Biochemist: The target is an excisionase from Comamonadaceae, possibly just one domain of it: MEPEWVLASKYQELTGVTPMAIHQRRKEGKWLDGTHCAVIGRRLYVNVKKADEWIKSQISKPRRAF

The starting design is an antibody Fv, numbered sequentially along each chain: VH: QVQLLESGGGLVQPGGSLRLSCAASGFTFSDSPMSWVRQAPGKGLEWVSGITEDDEFSYYADSVKGRFTISRDNSKNTLYLQMNSLRAEDTAVYYCARTQGDEDGNDAFAYWGQGTLVTVSS VL: QSVLTQPPSASGTPGQRVTISCSGSSSNFDRLQLSWYQQLPGTAPKLLIYKNDSRPSGVPDRFSGSKSGTSASLAISGLQSEDEADYYCSAFDPYDFRDVFGGGTKLTVL

Co-folded model of the target and the binder:
Amino acid sequence: MEPEWVLASKYQELTGVTPMAIHQRRKEGKWLDGTHCAVIGRRLYVNVKKADEWIKSQISKPRRAF
Amino acid sequence: QVQLLESGGGLVQPGGSLRLSCAASGFTFSDSPMSWVRQAPGKGLEWVSGITEDDEFSYYADSVKGRFTISRDNSKNTLYLQMNSLRAEDTAVYYCARTQGDEDGNDAFAYWGQGTLVTVSS
Amino acid sequence: QSVLTQPPSASGTPGQRVTISCSGSSSNFDRLQLSWYQQLPGTAPKLLIYKNDSRPSGVPDRFSGSKSGTSASLAISGLQSEDEADYYCSAFDPYDFRDVFGGGTKLTVL
């Protein structure tokens, strides 16, 4: 079973998304503490499954030719 | 025992630059979030900047953002503060501070250095 | 942005109990972990209380912390002359990744 929560630095290794970009998503309300991310002991964590779900929800559908 | 030793303070003119160092020993430096906290003469404590154990995530007080850069070199067990565009109000004793670094979510600064004085004056 | 407010001074006599208050101005105060620091003249701060009411090893149990609503308190029982110092409350805001310190309280032992 792959870990559900990883450090932001590990998420950067996996995806290329920087910890500062993750924090910016938090500040903008796009990622929610307790759902997509968490801060414990001054360390930022990401829920990989919820992050992937969010990305899928942001994918624009191609415009269909009518 | 945990030891933190700041250095690099001194007298500098407004608009000048200094780099502070904090030499760390007695703990696993690479696992510890670190901060700089300053205290102007006769004034209270003011948090300046923090960095996670990951040297890619740093954060700053509004009063220094854009002018100061926190960094770390885990191979040298050293924390840095690069201070540019210094102003008179940056005059302070600068402390290096470390959290307990435990898994129970303790956010407090359990360990402090003795500080290094930065004086910004014409 | 969070602000922590402390009285600028407090006083007591040896053997008495004194409390120092710390109040928050932010709607997030109830979610913050409060810490308290003692600063003797000419020295670095020393952690007294973390996570609202926990004492680090080596801090006497006559120092205690509490937090409710928009306020937190540091209590010092059995007041001693060496307790004369400046006291600061502090919190880390994990949402903003910012620390804040109160303005400090100068405790005089009469």

How does it sit?

Structural biologist: Heavy P33, T99, D107 and F109 and light F92 and D99 surround the target's loop residue R42, while heavy E53 pairs with its neighbour R43. CDR-H2 and CDR-L3 also reach the target's helical P19, H23 and R26, and V39 on a strand. Every structure and outcome here is computed, with no assay behind it.

Biochemist: What does heavy T52R do in CDR-H2?

Structural biologist: It scores below the starting design. Threonine only grazes target R42. Arginine brushes P19, R42, R43 and L44 without gaining a firm hold, and heavy F57 loses P19. A positive charge probably sits poorly beside the target's arginines.

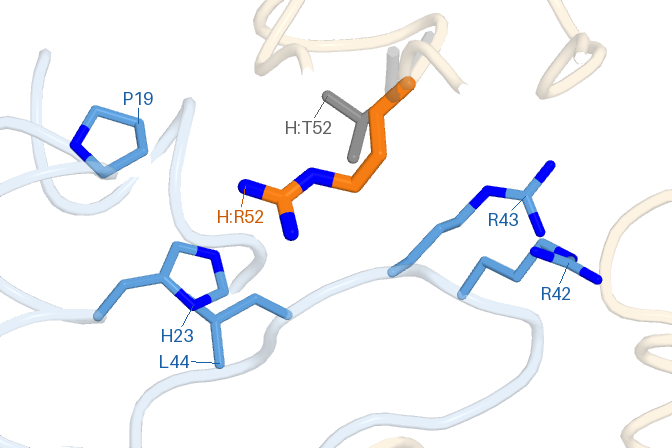
Heavy T52R near target P19, H23, R42, R43 and L44, with the old side chain gray, the new one orange and target residues blue. These views use one predicted model apiece and draw its polar contacts as dashes; the description keeps to bonds found in a majority of the models.

Biochemist: And heavy F109Q, in CDR-H3?

Structural biologist: Predicted affinity falls. Phenylalanine rests against target R42, whereas glutamine leaves no reliable pose. The ring may provide a flat surface that a flexible amide cannot.

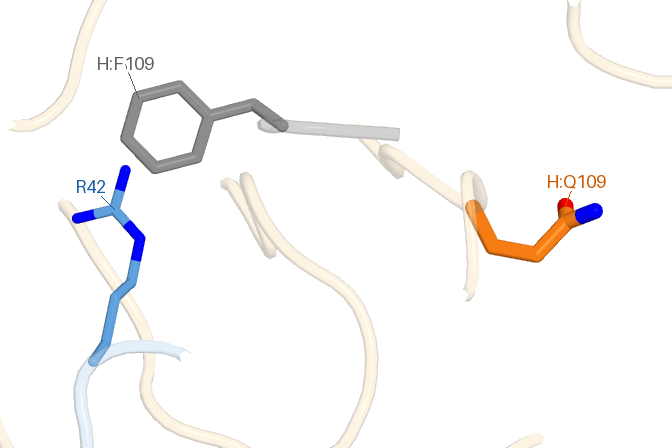
Heavy F109Q laid onto the earlier design's pose, with target R42.

Biochemist: How does light F97R fare in CDR-L3?

Structural biologist: It comes out far behind in the prediction. The ring covers target H23 and V39, and with arginine the complex cannot be placed with confidence. Losing nonpolar contact and adding positive charge could both contribute.

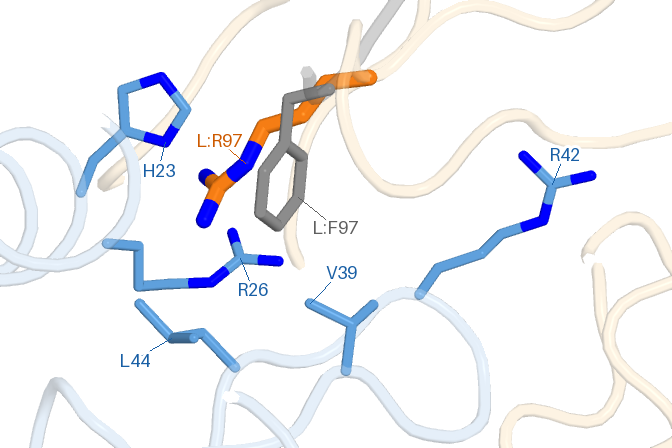
Light F97R with target H23, R26, V39, R42 and L44.

Biochemist: What about light D99G, in the same loop?

Structural biologist: That is predicted to be strongly deleterious. Aspartate forms a salt bridge with target R42, which glycine cannot do, and the pose becomes uncertain. The charge pair looks like an anchor, though glycine may also loosen the loop.

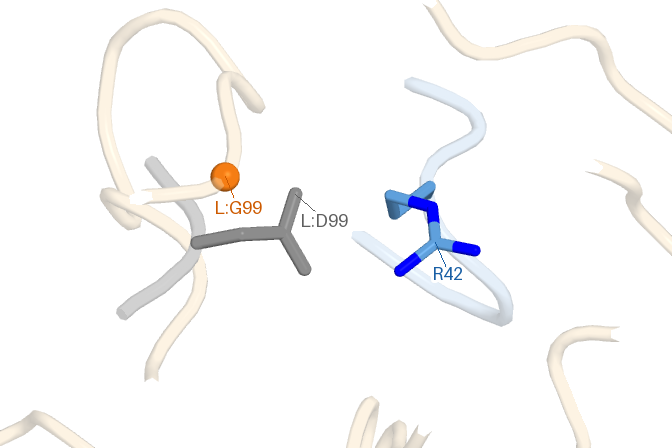
Light D99G with target R42.

Biochemist: Where does heavy P33D, in CDR-H1, land?

Structural biologist: It scores above the start and becomes the working design. Proline lies against target R42 and R43, while aspartate makes a salt bridge with R43. The pose shifts: heavy D54 also pairs with R43 and heavy D55 meets P19, as heavy D31 loses its backbone hydrogen bond to R43, heavy E53 stops packing there, and heavy F57 leaves P19. Better charge matching plausibly explains the gain.

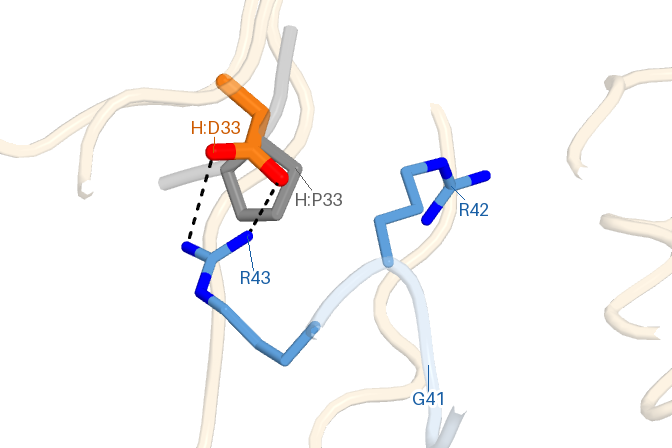
Heavy P33D with target G41, R42 and R43.

Biochemist: On that background, what does light F92M do in CDR-L3?

Structural biologist: Predicted affinity falls sharply. Phenylalanine now fits against target V39, G41 and R42, and methionine yields no dependable pose. Being hydrophobic is apparently not enough here.

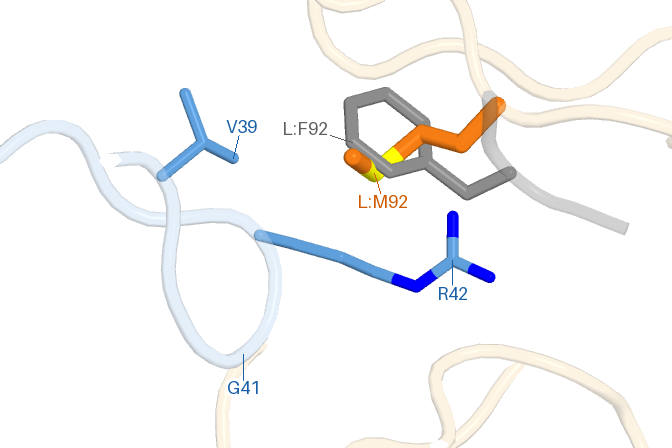
Light F92M with target V39, G41 and R42.

Biochemist: And heavy T99R, in CDR-H3?

Structural biologist: It scores far below the working design. Threonine makes only glancing contact with target R42, yet arginine leaves the docking unresolved. I suspect crowding and repulsion between like charges.

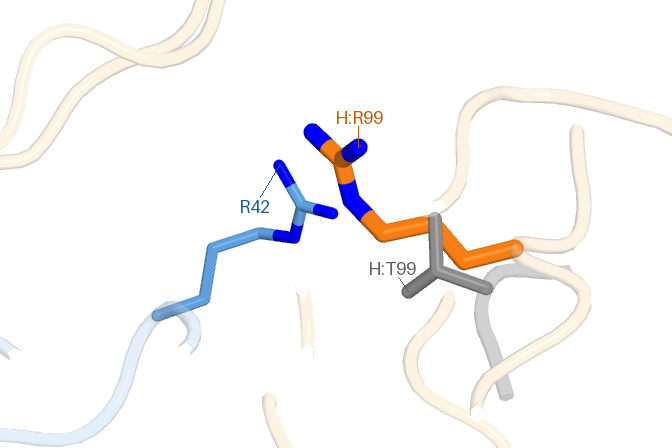
Heavy T99R with target R42.

Biochemist: What happens with light F92S?

Structural biologist: The mutation is predicted to be highly deleterious. No trustworthy pose remains, presumably because small, polar serine cannot fill the ring's space against target V39, G41 and R42.

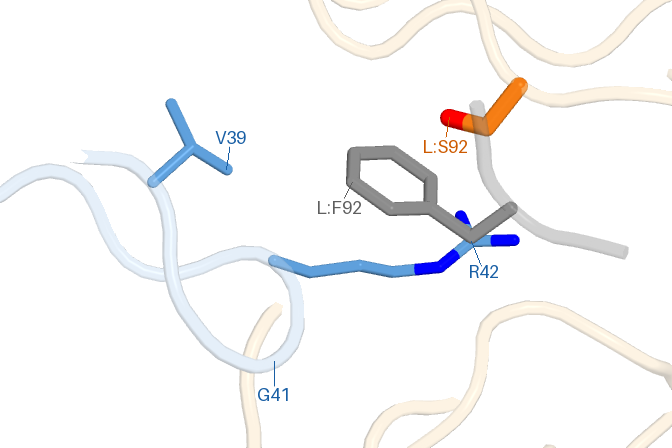
Light F92S with target V39, G41 and R42.

Biochemist: How about heavy D102E, in CDR-H3?

Structural biologist: It is predicted to be neutral, so the aspartate stays. Neither acid touches the target consistently. Heavy D54 loses R43 and heavy D55 loses P19 at no evident cost, suggesting that those contacts are not decisive.

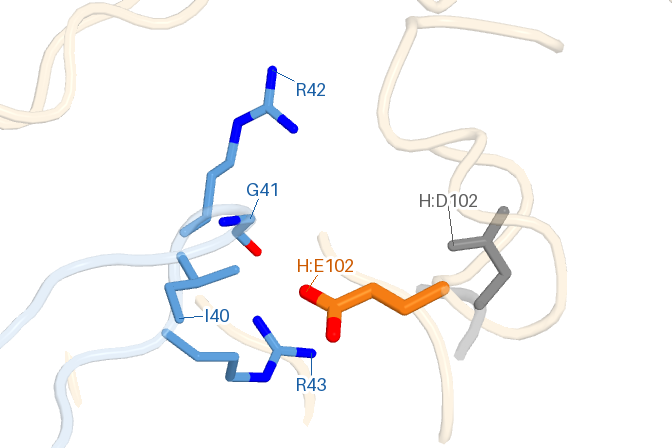
Heavy D102E with target I40, G41, R42 and R43.

Biochemist: What does heavy D55M bring in CDR-H2?

Structural biologist: It comes out behind in the prediction. Both side chains lie against target P19, but light F97 loses H23. That loss may matter, as may removing an acid from a binder facing a basic surface.

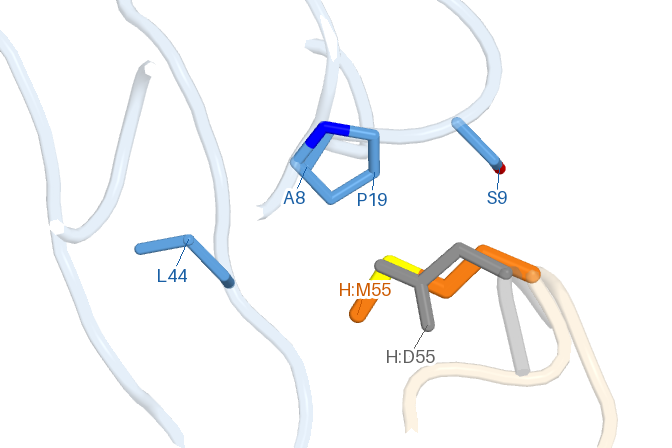
Heavy D55M with target A8, S9, P19 and L44.

Biochemist: And light P94Q, in CDR-L3?

Structural biologist: It scores level with the working design and is not kept. Glutamine preserves the backbone hydrogen bond to target R26 and the packing on V39, while heavy E53 settles against R43. Proline's ring seems dispensable.

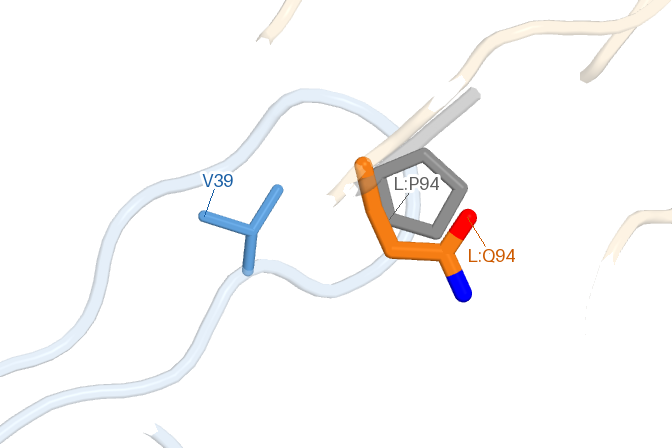
Light P94Q with target V39.

Biochemist: Next door, what does light Y95F do?

Structural biologist: Predicted affinity falls. Tyrosine skims target R26, and phenylalanine skims H23, R26 and the target's D33. Heavy D107 gains a salt bridge to R42, while heavy D55 loses P19. These contacts give no clear cause, though the position may prefer a polar tip.

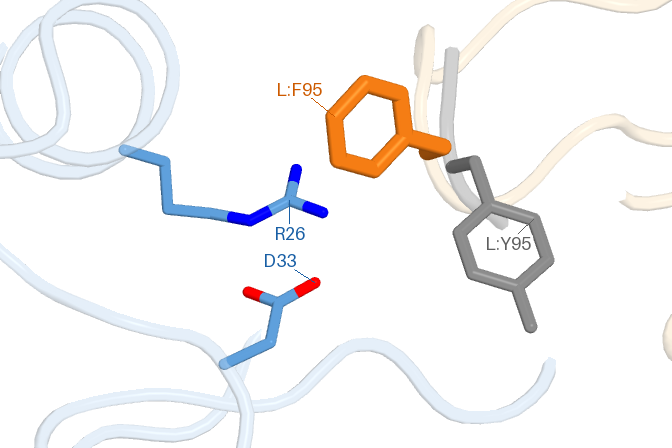
Light Y95F with target R26 and D33.

Biochemist: How does light P94A compare?

Structural biologist: It scores below the working design. The contacts with target R26 and V39 persist, and heavy D107 even adds packing and a salt bridge with R42, so contacts don't explain the drop. Perhaps alanine covers V39 less fully than proline or glutamine.

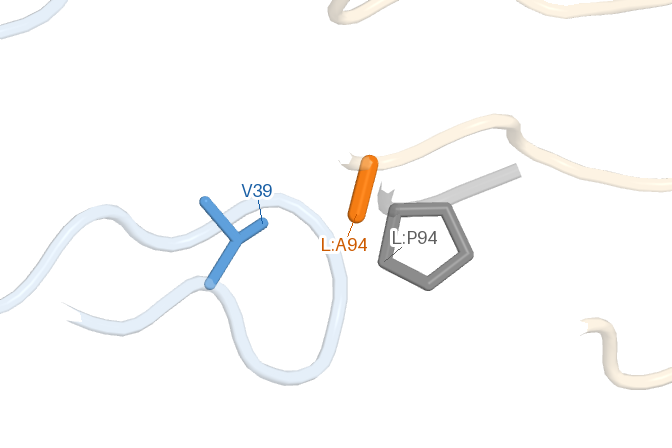
Light P94A with target V39.

Biochemist: What about heavy F57Y, in CDR-H2?

Structural biologist: It is predicted to be beneficial and is carried forward. Phenylalanine rests on target H23, and tyrosine reaches M20 too. Heavy E53 packs against R43, while heavy D54 trades its R43 salt bridge for contact with L7 and a hydrogen bond to S9. The gain may reflect this resettling of the loop more than the hydroxyl itself.

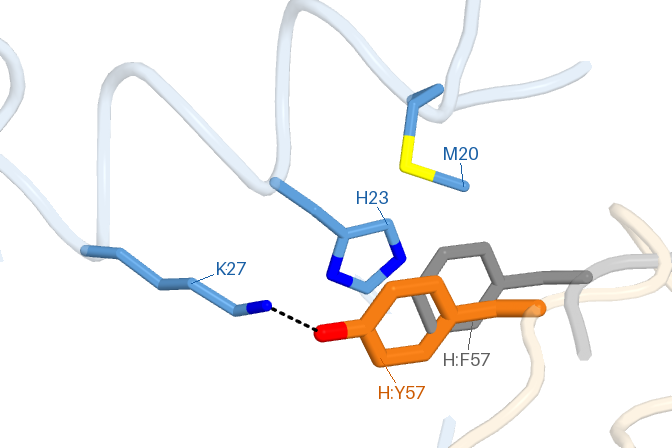
Heavy F57Y with target M20, H23 and K27.

Biochemist: And light Y95K?

Structural biologist: It comes out ahead in the prediction and joins the working design. Tyrosine and lysine both hydrogen bond to target R26 through the backbone, so the contacts leave the gain unexplained. Lysine is polar and might benefit from the target's nearby D33, but no salt bridge appears.

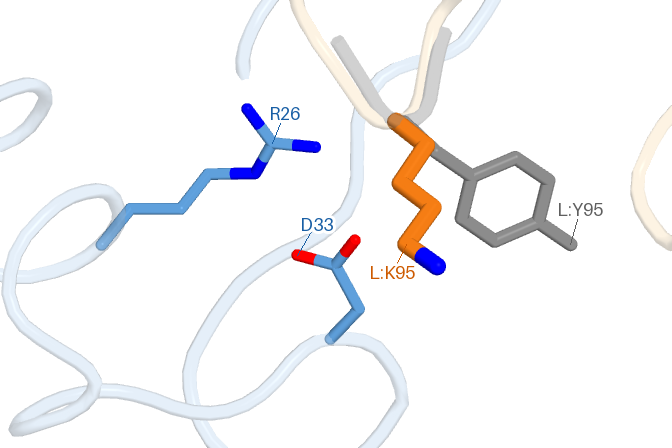
Light Y95K with target R26 and D33.

Biochemist: What does light F92Y do?

Structural biologist: Predicted affinity falls steeply. Phenylalanine sits against target V39 and R42, and merely adding a hydroxyl leaves no convincing pose. Taken with methionine and serine, this suggests a snug site suited to a plain aromatic ring.

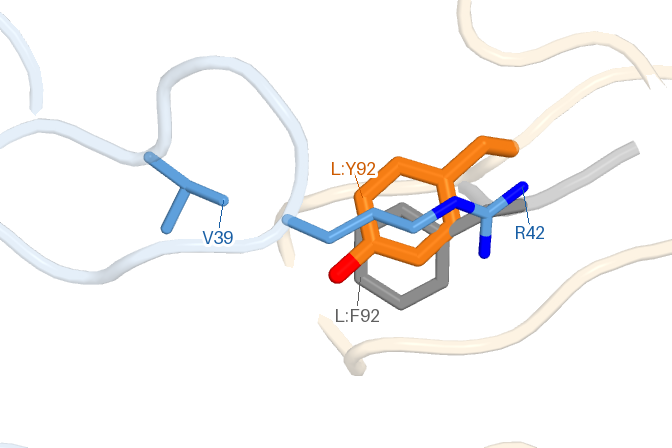
Light F92Y with target V39 and R42.

Biochemist: And heavy Y57F, a reversion?

Structural biologist: It is predicted to be neutral, so tyrosine stays. Either ring lies against target H23. With light K95 present, the hydroxyl offers no clear advantage, which tempers its earlier gain.

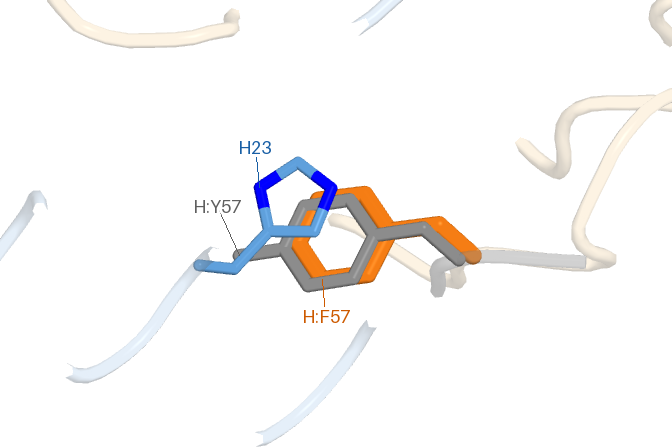
Heavy Y57F with target H23.

Biochemist: Which design stands best after these steps?

Structural biologist: The one carrying heavy P33D, heavy F57Y and light Y95K. It scores far above the start, with a moderately confident predicted interface. Its sequence is: VH: QVQLLESGGGLVQPGGSLRLSCAASGFTFSDSDMSWVRQAPGKGLEWVSGITEDDEYSYYADSVKGRFTISRDNSKNTLYLQMNSLRAEDTAVYYCARTQGDEDGNDAFAYWGQGTLVTVSS VL: QSVLTQPPSASGTPGQRVTISCSGSSSNFDRLQLSWYQQLPGTAPKLLIYKNDSRPSGVPDRFSGSKSGTSASLAISGLQSEDEADYYCSAFDPKDFRDVFGGGTKLTVL

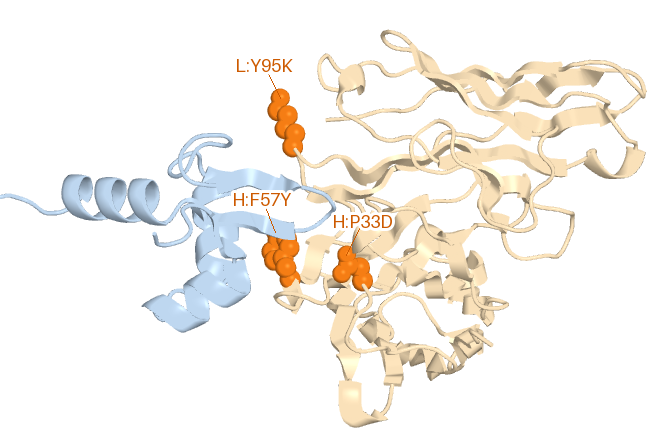
The whole final complex, with the target pale blue, the binder pale orange and side chains that differ from the start as orange spheres.

Biochemist: So what does this target want from a binder?

Structural biologist: The predictions favor acids facing its loop arginines: light D99 for R42, and heavy D33, alongside heavy E53, for R43. They favor phenylalanine at light 92 and 97, covering target V39, R42 and H23, and at heavy 109. Heavy 57 takes phenylalanine or tyrosine against H23, and heavy 55 does better with aspartate than methionine.

Light 94 and 95 hold target R26 through their backbones. Proline or glutamine is preferred to alanine at 94, and lysine does best of the residues tried at 95. The changes to avoid, by these predictions, are arginine at heavy 52, heavy 99 or light 97, loss of the acid at light 99, and replacement of light F92, even by tyrosine.